# A nanobody against an integron gene cassette protein

A phenylalanine sits on a strand of this bacterial integron gene cassette protein, in a site it shares with other aromatic rings and several acidic side chains. The binder aimed at this site is a 126-residue nanobody.

Target sequence: MTLQQRDGYSYGTTRDDLRWVISDFAEDNGYAADQCASSTCACGQQVFLLETNEAEGVAQRTCCACGAIHLMGDSAEYAGDHVPLDSHVCICEQGRFEIESAVALYSESNDVRWLYIGCRCSDCSLVGVFASWKCEGGDADAFLANV

Starting binder: QVQLQESGGGLVQAGGSLTLSCAVSGLKSPATRMGWFRQAPGKEREFVAAIINPGDRTYYTDSVKGRFTISRDNAKNTVFLQMNSLKPEDTAVYYCAANRNYGWSSYDEERNYNYWGQGTQVTVSS

Co-folded model of the target and the binder:
Amino acid sequence: MTLQQRDGYSYGTTRDDLRWVISDFAEDNGYAADQCASSTCACGQQVFLLETNEAEGVAQRTCCACGAIHLMGDSAEYAGDHVPLDSHVCICEQGRFEIESAVALYSESNDVRWLYIGCRCSDCSLVGVFASWKCEGGDADAFLANV
Amino acid sequence: QVQLQESGGGLVQAGGSLTLSCAVSGLKSPATRMGWFRQAPGKEREFVAAIINPGDRTYYTDSVKGRFTISRDNAKNTVFLQMNSLKPEDTAVYYCAANRNYGWSSYDEERNYNYWGQGTQVTVSS
Repeated sequence: MTLQQRDGYSYGTTRDDLRWVISDFAEDNGYAADQCASSTCACGQQVFLLETNEAEGVAQRTCCACGAIHLMGDSAEYAGDHVPLDSHVCICEQGRFEIESAVALYSESNDVRWLYIGCRCSDCSLVGVFASWKCEGGDADAFLANV
Repeated sequence: QVQLQESGGGLVQAGGSLTLSCAVSGLKSPATRMGWFRQAPGKEREFVAAIINPGDRTYYTDSVKGRFTISRDNAKNTVFLQMNSLKPEDTAVYYCAANRNYGWSSYDEERNYNYWGQGTQVTVSS
């Protein structure tokens, strides 16, 4: 683990560092993360722009290498022209992220109860949960296959 | 349970000053973004100012630039709004807001703040 703290923020260089921060956030939120998955573009790139609308439960990544736009998880069910998205930028003002998504499940179920979207800034190594929201179910395996 | 509590509102004459405070309780780490919004009678709530950790990046709506200063005390988990040269058009209920999630591009959109105070009235008489 390479996590370091500066001015109350966490910085890390590995996916395990990011996953630890997500798990810590999820426990504080009261819905511990049960499963997670990394985002990888079809072109092989792992660095993305991230846009979300937490109220509507929509997350979209754009590949920093090939420009492919992808609606994450179950976002295609809720996205549309009437759903505005907000761009995420790191506190260093750059917007290029490695993304790990984690889900909490309903008790004795494979249905998603809570989504956490964790990011590691590729420019300054800040790690944190950039977006999270309660989900109304959906199969966790299918959800995470589409992050 | 996260709670935000505003204080420092009141009645002041035009040209006067007020300092608003907002204390945050229930957070284990500093909020990444804290801000002030206001709602005048008959108008929509609007952005006033934001401060982003690490605690020196500040942003203001144009109508308050040069007159208002946002600051924070991380040890007390408190944000302040120093309001100078107040005008009658500054009359509004002022709301404190905070976000725990890291990194936001839209510091002036109220939908991107997770926690809100109950508001404090500022009335500026002519």

All structures and binding outcomes here are computed, and none has been measured. Residues are numbered sequentially along each chain, without an antibody numbering scheme.

The phenylalanine is target F130, and N101 and Y102 of the binder's third binding loop, CDR3, rest against it. Further along that loop, S106, R111 and N112 gather around target D86. CDR2 reaches target Y9, I91 and E93, while CDR1 meets target Y9 and D28. Each candidate is made from the template, meaning the best design so far, and is compared with it.

## S105A and R111Y

In CDR3, S105 grazes target D86, S87 and H88, and R111 forms a salt bridge with D86. I'd call S105A with R111Y a predicted loser for binding the target, so the template stays. The candidate cannot be placed reliably on the target. Loss of the charge pair is a plausible cause, though neither change is tested alone.

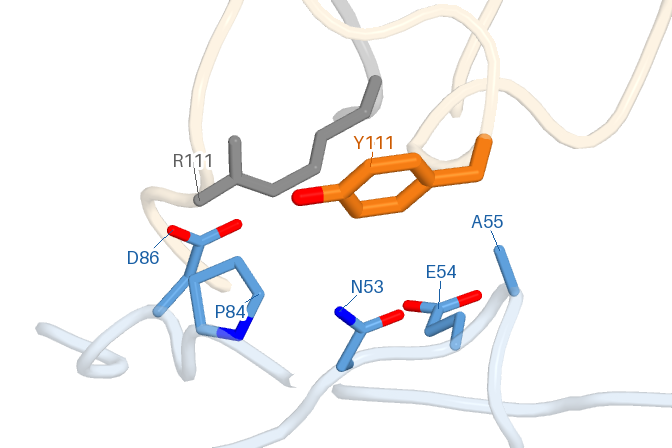
Binder change R111Y, with the old side chain gray, the new one orange, and target N53, E54, A55, P84 and D86 blue. Each close-up shows one of several predicted models, with close polar atoms joined by dashes; the text follows the consensus of the predictions, so the two can differ.

## N53G and S105A

Binder N53, in CDR2, lies against target Y9 and shares a backbone hydrogen bond with it, while S105 skims the target's D86 loop. With N53G and S105A, modelled binding holds steady, and neither is kept. Glycine preserves the hydrogen bond and alanine still brushes target D86 and S87, suggesting that the original side chains add little.

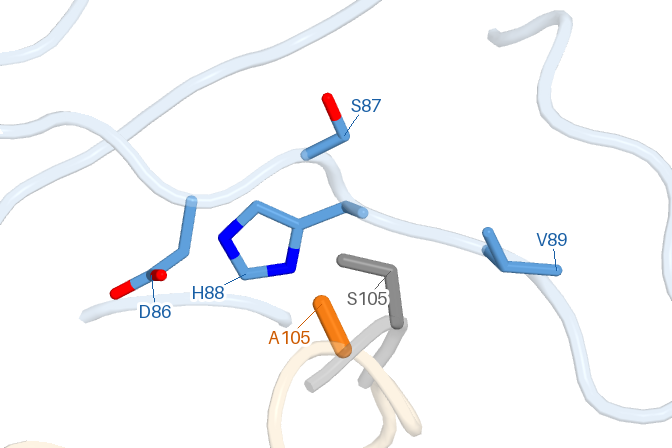
Binder change S105A beside target D86, S87, H88 and V89.

## T32E and W104Y

T32 in CDR1 rests on target Y9, and W104 in CDR3 on target H88. Carrying T32E and W104Y, the binder is about unchanged in predicted binding, and the template stands. E32 has no stable partner, whereas Y104 keeps the H88 contact and hydrogen-bonds to target E54. Binder G103 gains a backbone bond to target V89, and R111 meets target P84. Gains and losses may cancel.

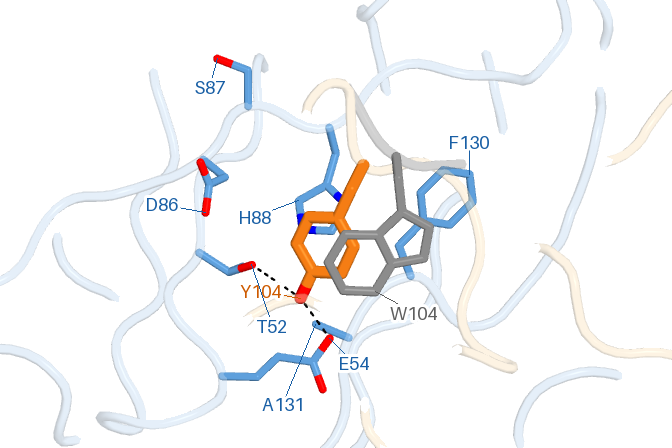
Binder change W104Y with target E54, H88, F130 and their neighbours.

## T32D and I52L

T32 contacts target Y9, while I52 in CDR2 has no consistent contact with the target. Carrying T32D and I52L, the binder is predicted to be much like the template, which is retained. Its position on the target is uncertain, so contacts cannot explain the result.

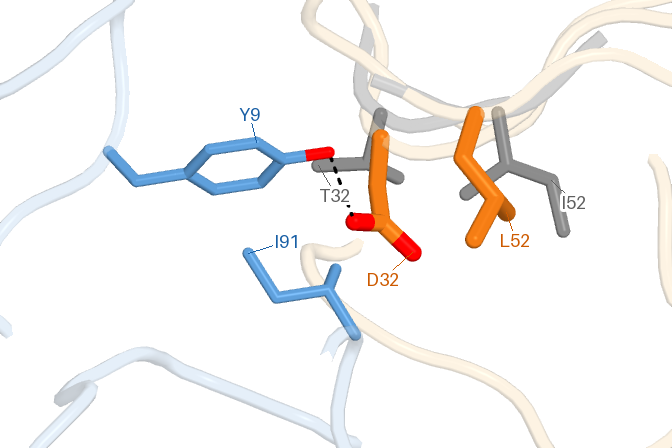
Binder changes T32D and I52L with target Y9 and I91.

## N101F

N101 in CDR3 hydrogen-bonds to target E54 and lies against F130. Given N101F, the model would expect diminished binding, and the change is dropped. No dependable arrangement of the complex emerges. A phenyl ring cannot replace the amide's hydrogen bond, which may matter more than the added hydrophobic surface.

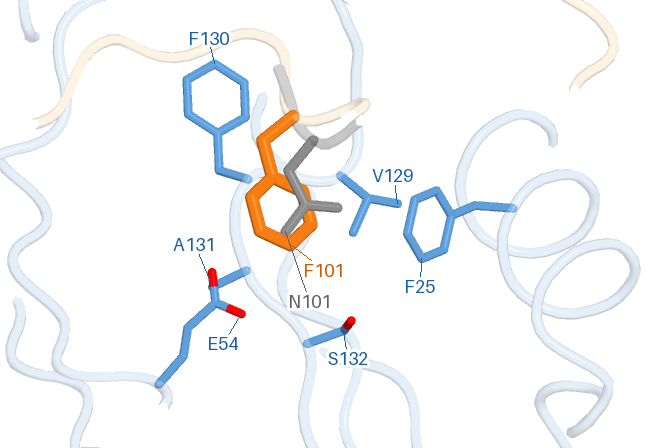
Binder change N101F among target F25, E54 and V129 to S132.

## N101I and G103V

Binder N101 spans target E54 and F130, and nearby G103 lightly meets target H88, V89 and F130. On the prediction, I'd call N101I with G103V a loser for binding, and the template stays. The new contacts are unresolved. Isoleucine offers E54 no polar partner, and valine may crowd the loop or restrict its backbone.

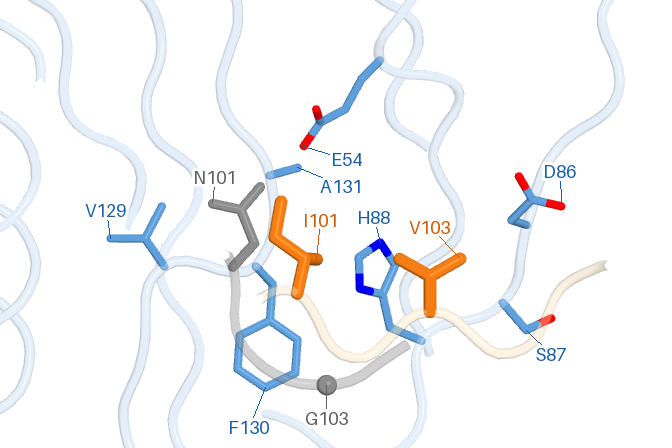
Binder changes N101I and G103V near target E54, H88, V129 and F130.

## N101D and S105G

Here the CDR3 residues replaced are N101, bonded to target E54, and S105, at the fringe of the D86 loop. With N101D and S105G, binding drops according to the model, and both are discarded. The complex is too uncertain to read. Aspartate would put a negative charge near E54, so repulsion is a reasonable guess, although glycine could also loosen the loop.

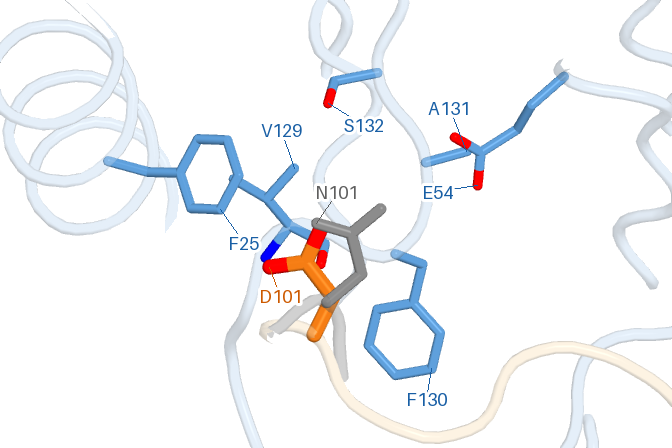
Binder change N101D, laid onto the earlier design's pose, with target F25, E54 and V129 to S132.

## S29R and N53Y

S29 in CDR1 has no regular partner, and binder N53 has its packing and backbone bond with target Y9. Carrying S29R and N53Y, the binder is improved in predicted binding and becomes the template.

Y53 lies against target D7 and Y9, while R29 makes no lasting contact. Binder R111 and N112 gain packing against target P84 and D86 respectively, though T32 loses target Y9 and P54 loses target I91. The broad tyrosine ring may help, as may added positive charge near an acidic site, but their shares cannot be separated.

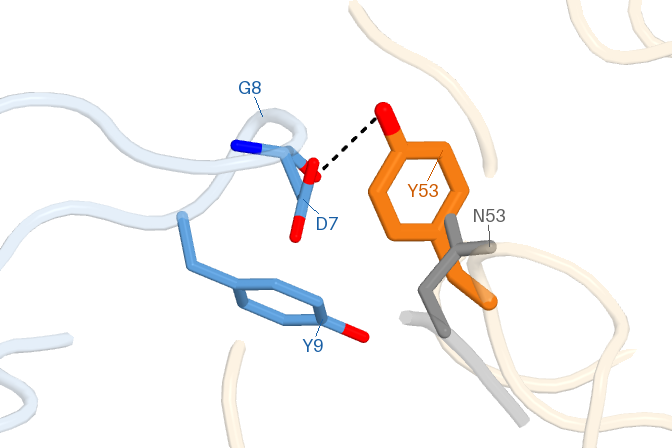
Binder change N53Y beside target D7, G8 and Y9.

## S106Y and N114K

In this template's CDR3, S106 only brushes target D86, and N114 has no stable contact. Carrying S106Y and N114K, the candidate is expected to be a weaker binder, and it is set aside. With no trustworthy placement to inspect, crowding by the tyrosine remains conjecture.

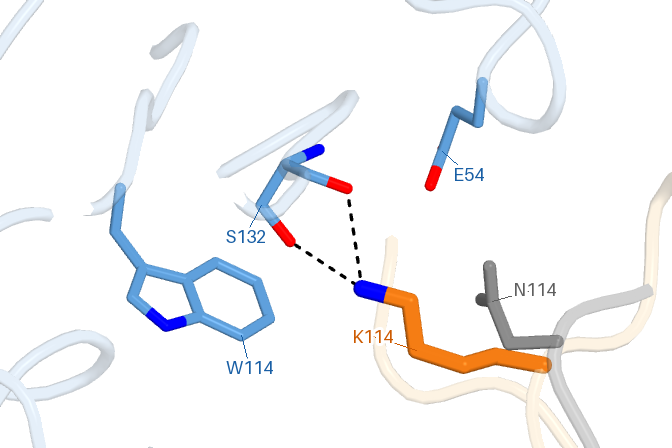
Binder change N114K with target E54, W114 and S132.

## N101H and Y102A

Binder N101 rests on target F130 and hydrogen-bonds to its backbone and to E54. Y102 covers target L126, G128, V129 and F130. Given N101H and Y102A, the model would expect improved binding, and both enter the template.

H101 keeps those hydrogen bonds, adds one to target S132, and fits against F25, V129, F130 and A131. A102 still touches target G128 and F130 and pairs backbone to backbone with V129. Histidine probably suits this mixed surface because it combines a flat ring with polar nitrogens. The smaller neighbour may also help the loop settle.

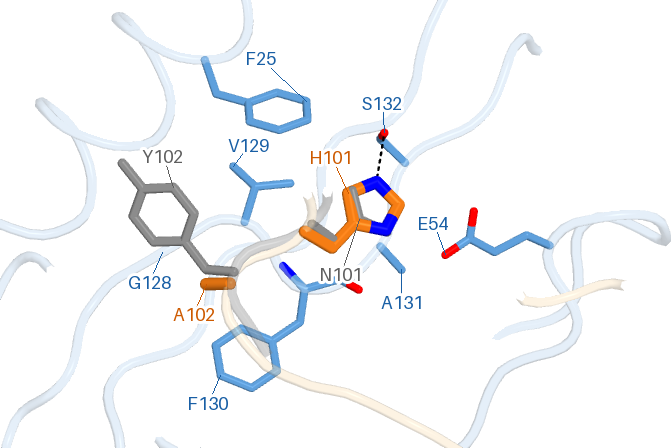
Binder changes Y102A and N101H with target F25, E54 and G128 to S132.

## Y53F and S105I

Binder Y53 now contacts target G8 and Y9, with a backbone bond to Y9, while S105 skims the D86 loop. I'd call Y53F with S105I a loser in predicted binding, and neither is kept. I105 packs along target D86 to H88, and binder T32 and P54 gain contacts, but F53 only grazes target Y9 and I91. H101 also loses its bond to target E54. The added packing apparently fails to repay these losses.

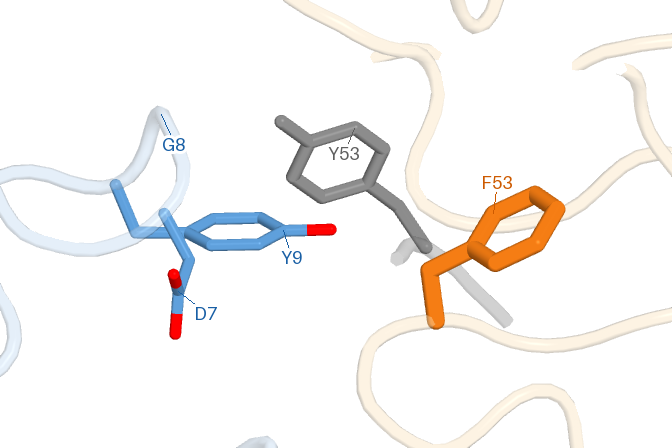
Binder change Y53F with target D7, G8 and Y9.

## Y53F and R111S

Binder Y53 again starts against target G8 and Y9, and R111 lies on target P84 while pairing with D86. With Y53F and R111S, computed binding falls, so the template stands. Both new residues make only faint contact. Binder P30 and P54 gain packing, but the R111 salt bridge disappears, as does the bond from R57 to the backbone of target I91. Both Y53F candidates loosen at position 53, which hints that the hydroxyl matters without isolating it.

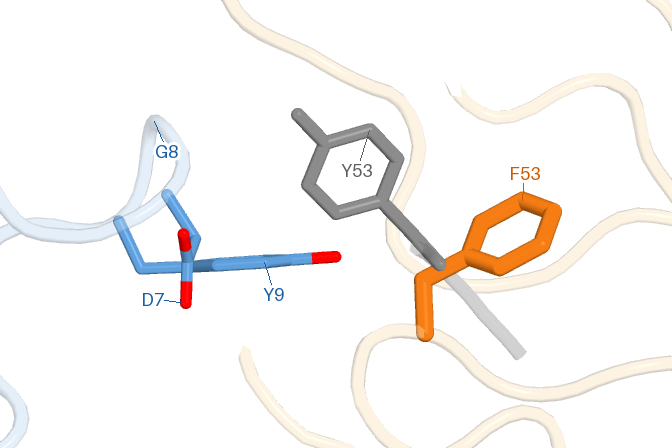
Binder change Y53F in this candidate, beside target D7, G8 and Y9.

## R57P

R57 in CDR2 forms a salt bridge with target E93 and hydrogen-bonds to the backbone of I91. Carrying R57P, the binder is impaired in modelled binding, and arginine stays. Proline holds no steady contact, although binder P54 gains one with target Y9. The lost polar interactions are the likely cost, perhaps with some strain in the loop.

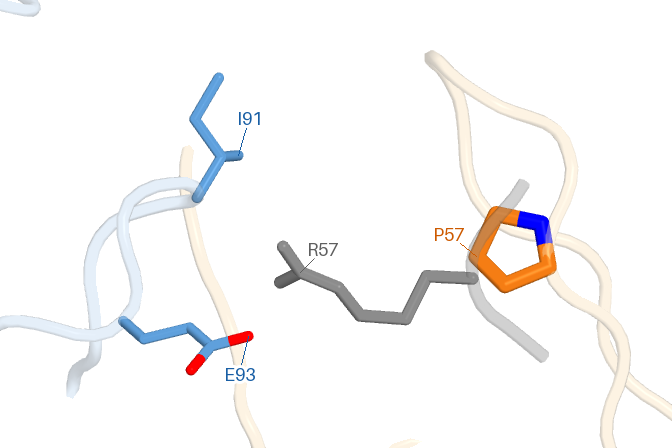
Binder change R57P with target I91 and E93.

## S105R and N114R

In CDR3, S105 lightly touches the target's D86 loop, and N114 just reaches target E54. Carrying S105R and N114R, the candidate is predicted to bind more weakly and is not adopted. Yet R105 forms a salt bridge with E54, and R114 meets target W114 and the backbone of S132. Binder H101 loses its bond to the backbone of target F130, so the long side chains may disturb an existing fit. The contacts give no clear explanation.

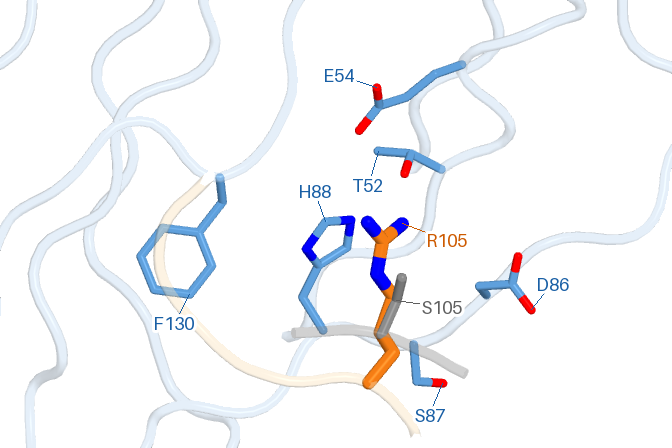
Binder change S105R near target E54, D86, H88 and F130.

## R33V

R33 in CDR1 makes no sustained contact with the target. Given R33V, the model would expect improved binding, and this candidate becomes the template.

Valine has no steady partner either, but its neighbours rearrange. Binder R29 settles on target G8 and Y9, and T32 hydrogen-bonds to Y9. Meanwhile Y53 gives up its G8 contact and backbone bond to Y9, and R100 loses its salt bridge with target D28. The benefit belongs to this single change and seems indirect, perhaps acting through the shape of CDR1.

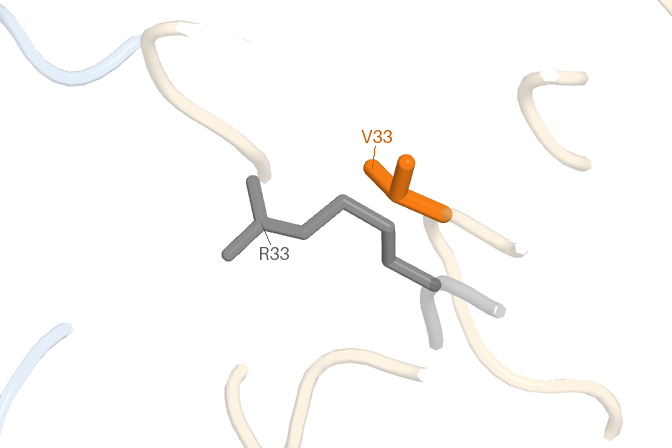
Binder change R33V, with no target residue close enough to be drawn.

## G103L and N112H

In CDR3, G103 brushes target V89, C90, I91 and F130, and N112 rests on target D86. I'd call G103L with N112H a heavy loser in predicted binding, and the template stays. The model finds no convincing fit. As with valine earlier, a side chain at 103 may lack room, although both candidates carry a second change that could be responsible.

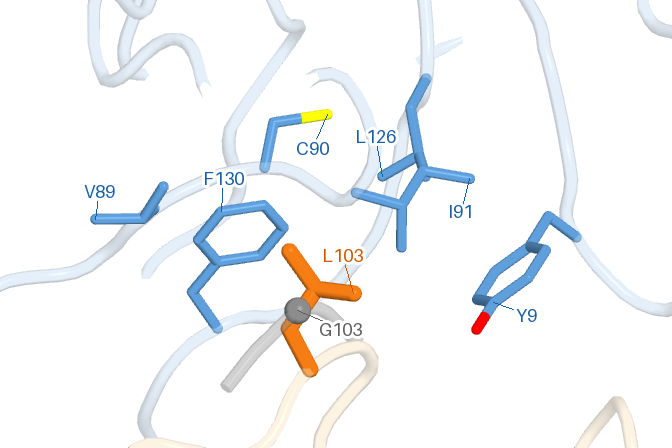
Binder change G103L among target Y9, V89, C90, I91, L126 and F130.

## H101K

Binder H101 nestles against target F25, V129, F130 and A131 and hydrogen-bonds to E54 and S132. With H101K, modelled binding drops sharply, so histidine remains. Lysine makes a salt bridge with E54 and keeps F130 and A131, but loses F25, V129 and S132. Binder S105 and R111 also lose packing on the D86 loop. A matching charge seems a poor substitute for the shape and hydrogen bonding of the ring.

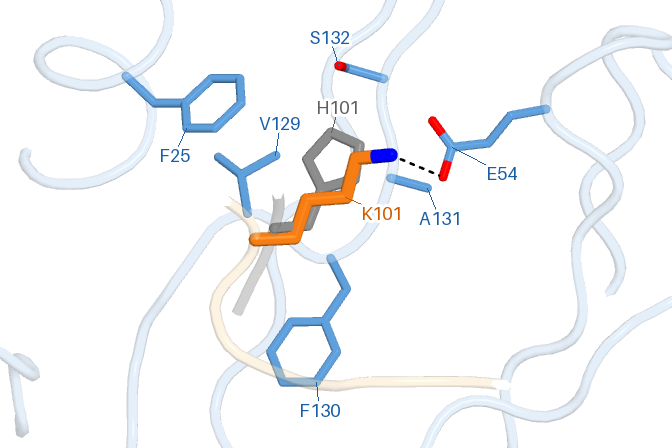
Binder change H101K with target F25, E54 and V129 to S132.

## A31L and S106G

A31 in CDR1 grazes target Y9, while S106 in CDR3 now lies against target D86 and hydrogen-bonds to it. Carrying A31L and S106G, the binder is improved in computed binding, and both are kept.

L31 still only grazes Y9, and G106 makes slight contact with target D86 and S87. Binder R29, however, leaves target G8 and Y9 for a helix, where it packs against F25 and engages D24 through a salt bridge and a backbone hydrogen bond. This shift may explain the gain, though either change could prompt it.

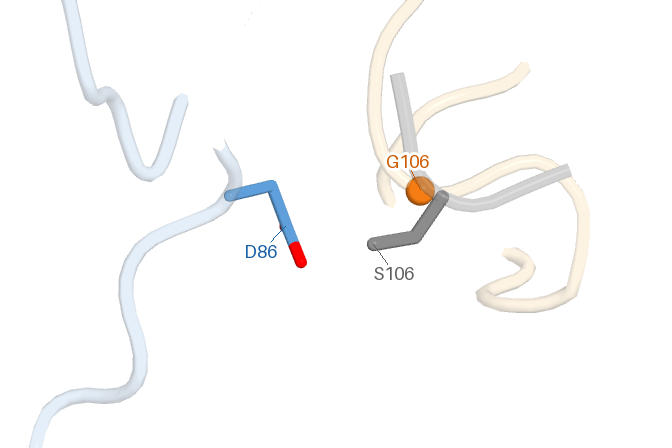
Binder change S106G beside target D86.

## The resulting design

The best design carries S29R, A31L, R33V, N53Y, N101H, Y102A and S106G. It is predicted to bind far better than the starting nanobody, and its interface is modelled with confidence.

Final binder: QVQLQESGGGLVQAGGSLTLSCAVSGLKRPLTVMGWFRQAPGKEREFVAAIIYPGDRTYYTDSVKGRFTISRDNAKNTVFLQMNSLKPEDTAVYYCAANRHAGWSGYDEERNYNYWGQGTQVTVSS

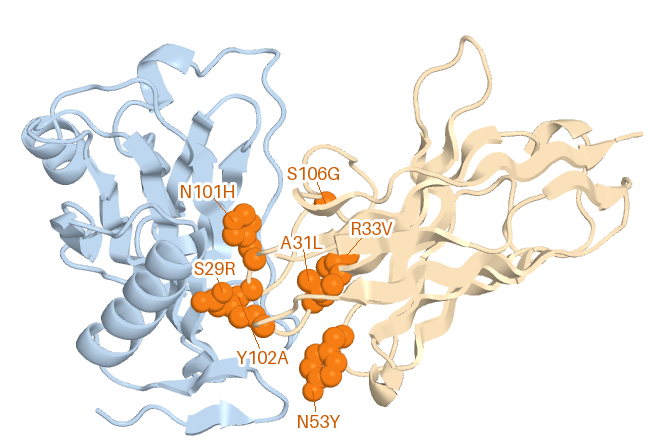
The whole final complex, with the target pale blue, the binder pale orange, and side chains that differ from the start as orange spheres.

## What this target wants

The predictions favor a compact polar ring at binder position 101, where histidine packs against target F25 and F130 and hydrogen-bonds to S132. Beside it, alanine suffices at 102 when paired with that histidine, and the backbones of A102 and W104 bond to target V129 and V89.

Around this centre, they favor basic side chains facing the target's acids: K28 at D28, R29 at D24 and D28, R57 at E93, and R111 at D86, supported by N112. The target's Y9 and I91 patch suits threonine at 32 and tyrosine at 53, which also hydrogen-bonds to target D7. Valine at 33, and leucine at 31 together with glycine at 106, appear to help indirectly.

The predictions argue against phenylalanine or lysine at 101 and proline at 57. Paired changes also cast doubt on isoleucine or aspartate at 101, bulky residues at 103, 105 and 106, phenylalanine at 53, and removal of R111. Extra contacts are no guarantee of stronger predicted binding, particularly when they come at the expense of H101.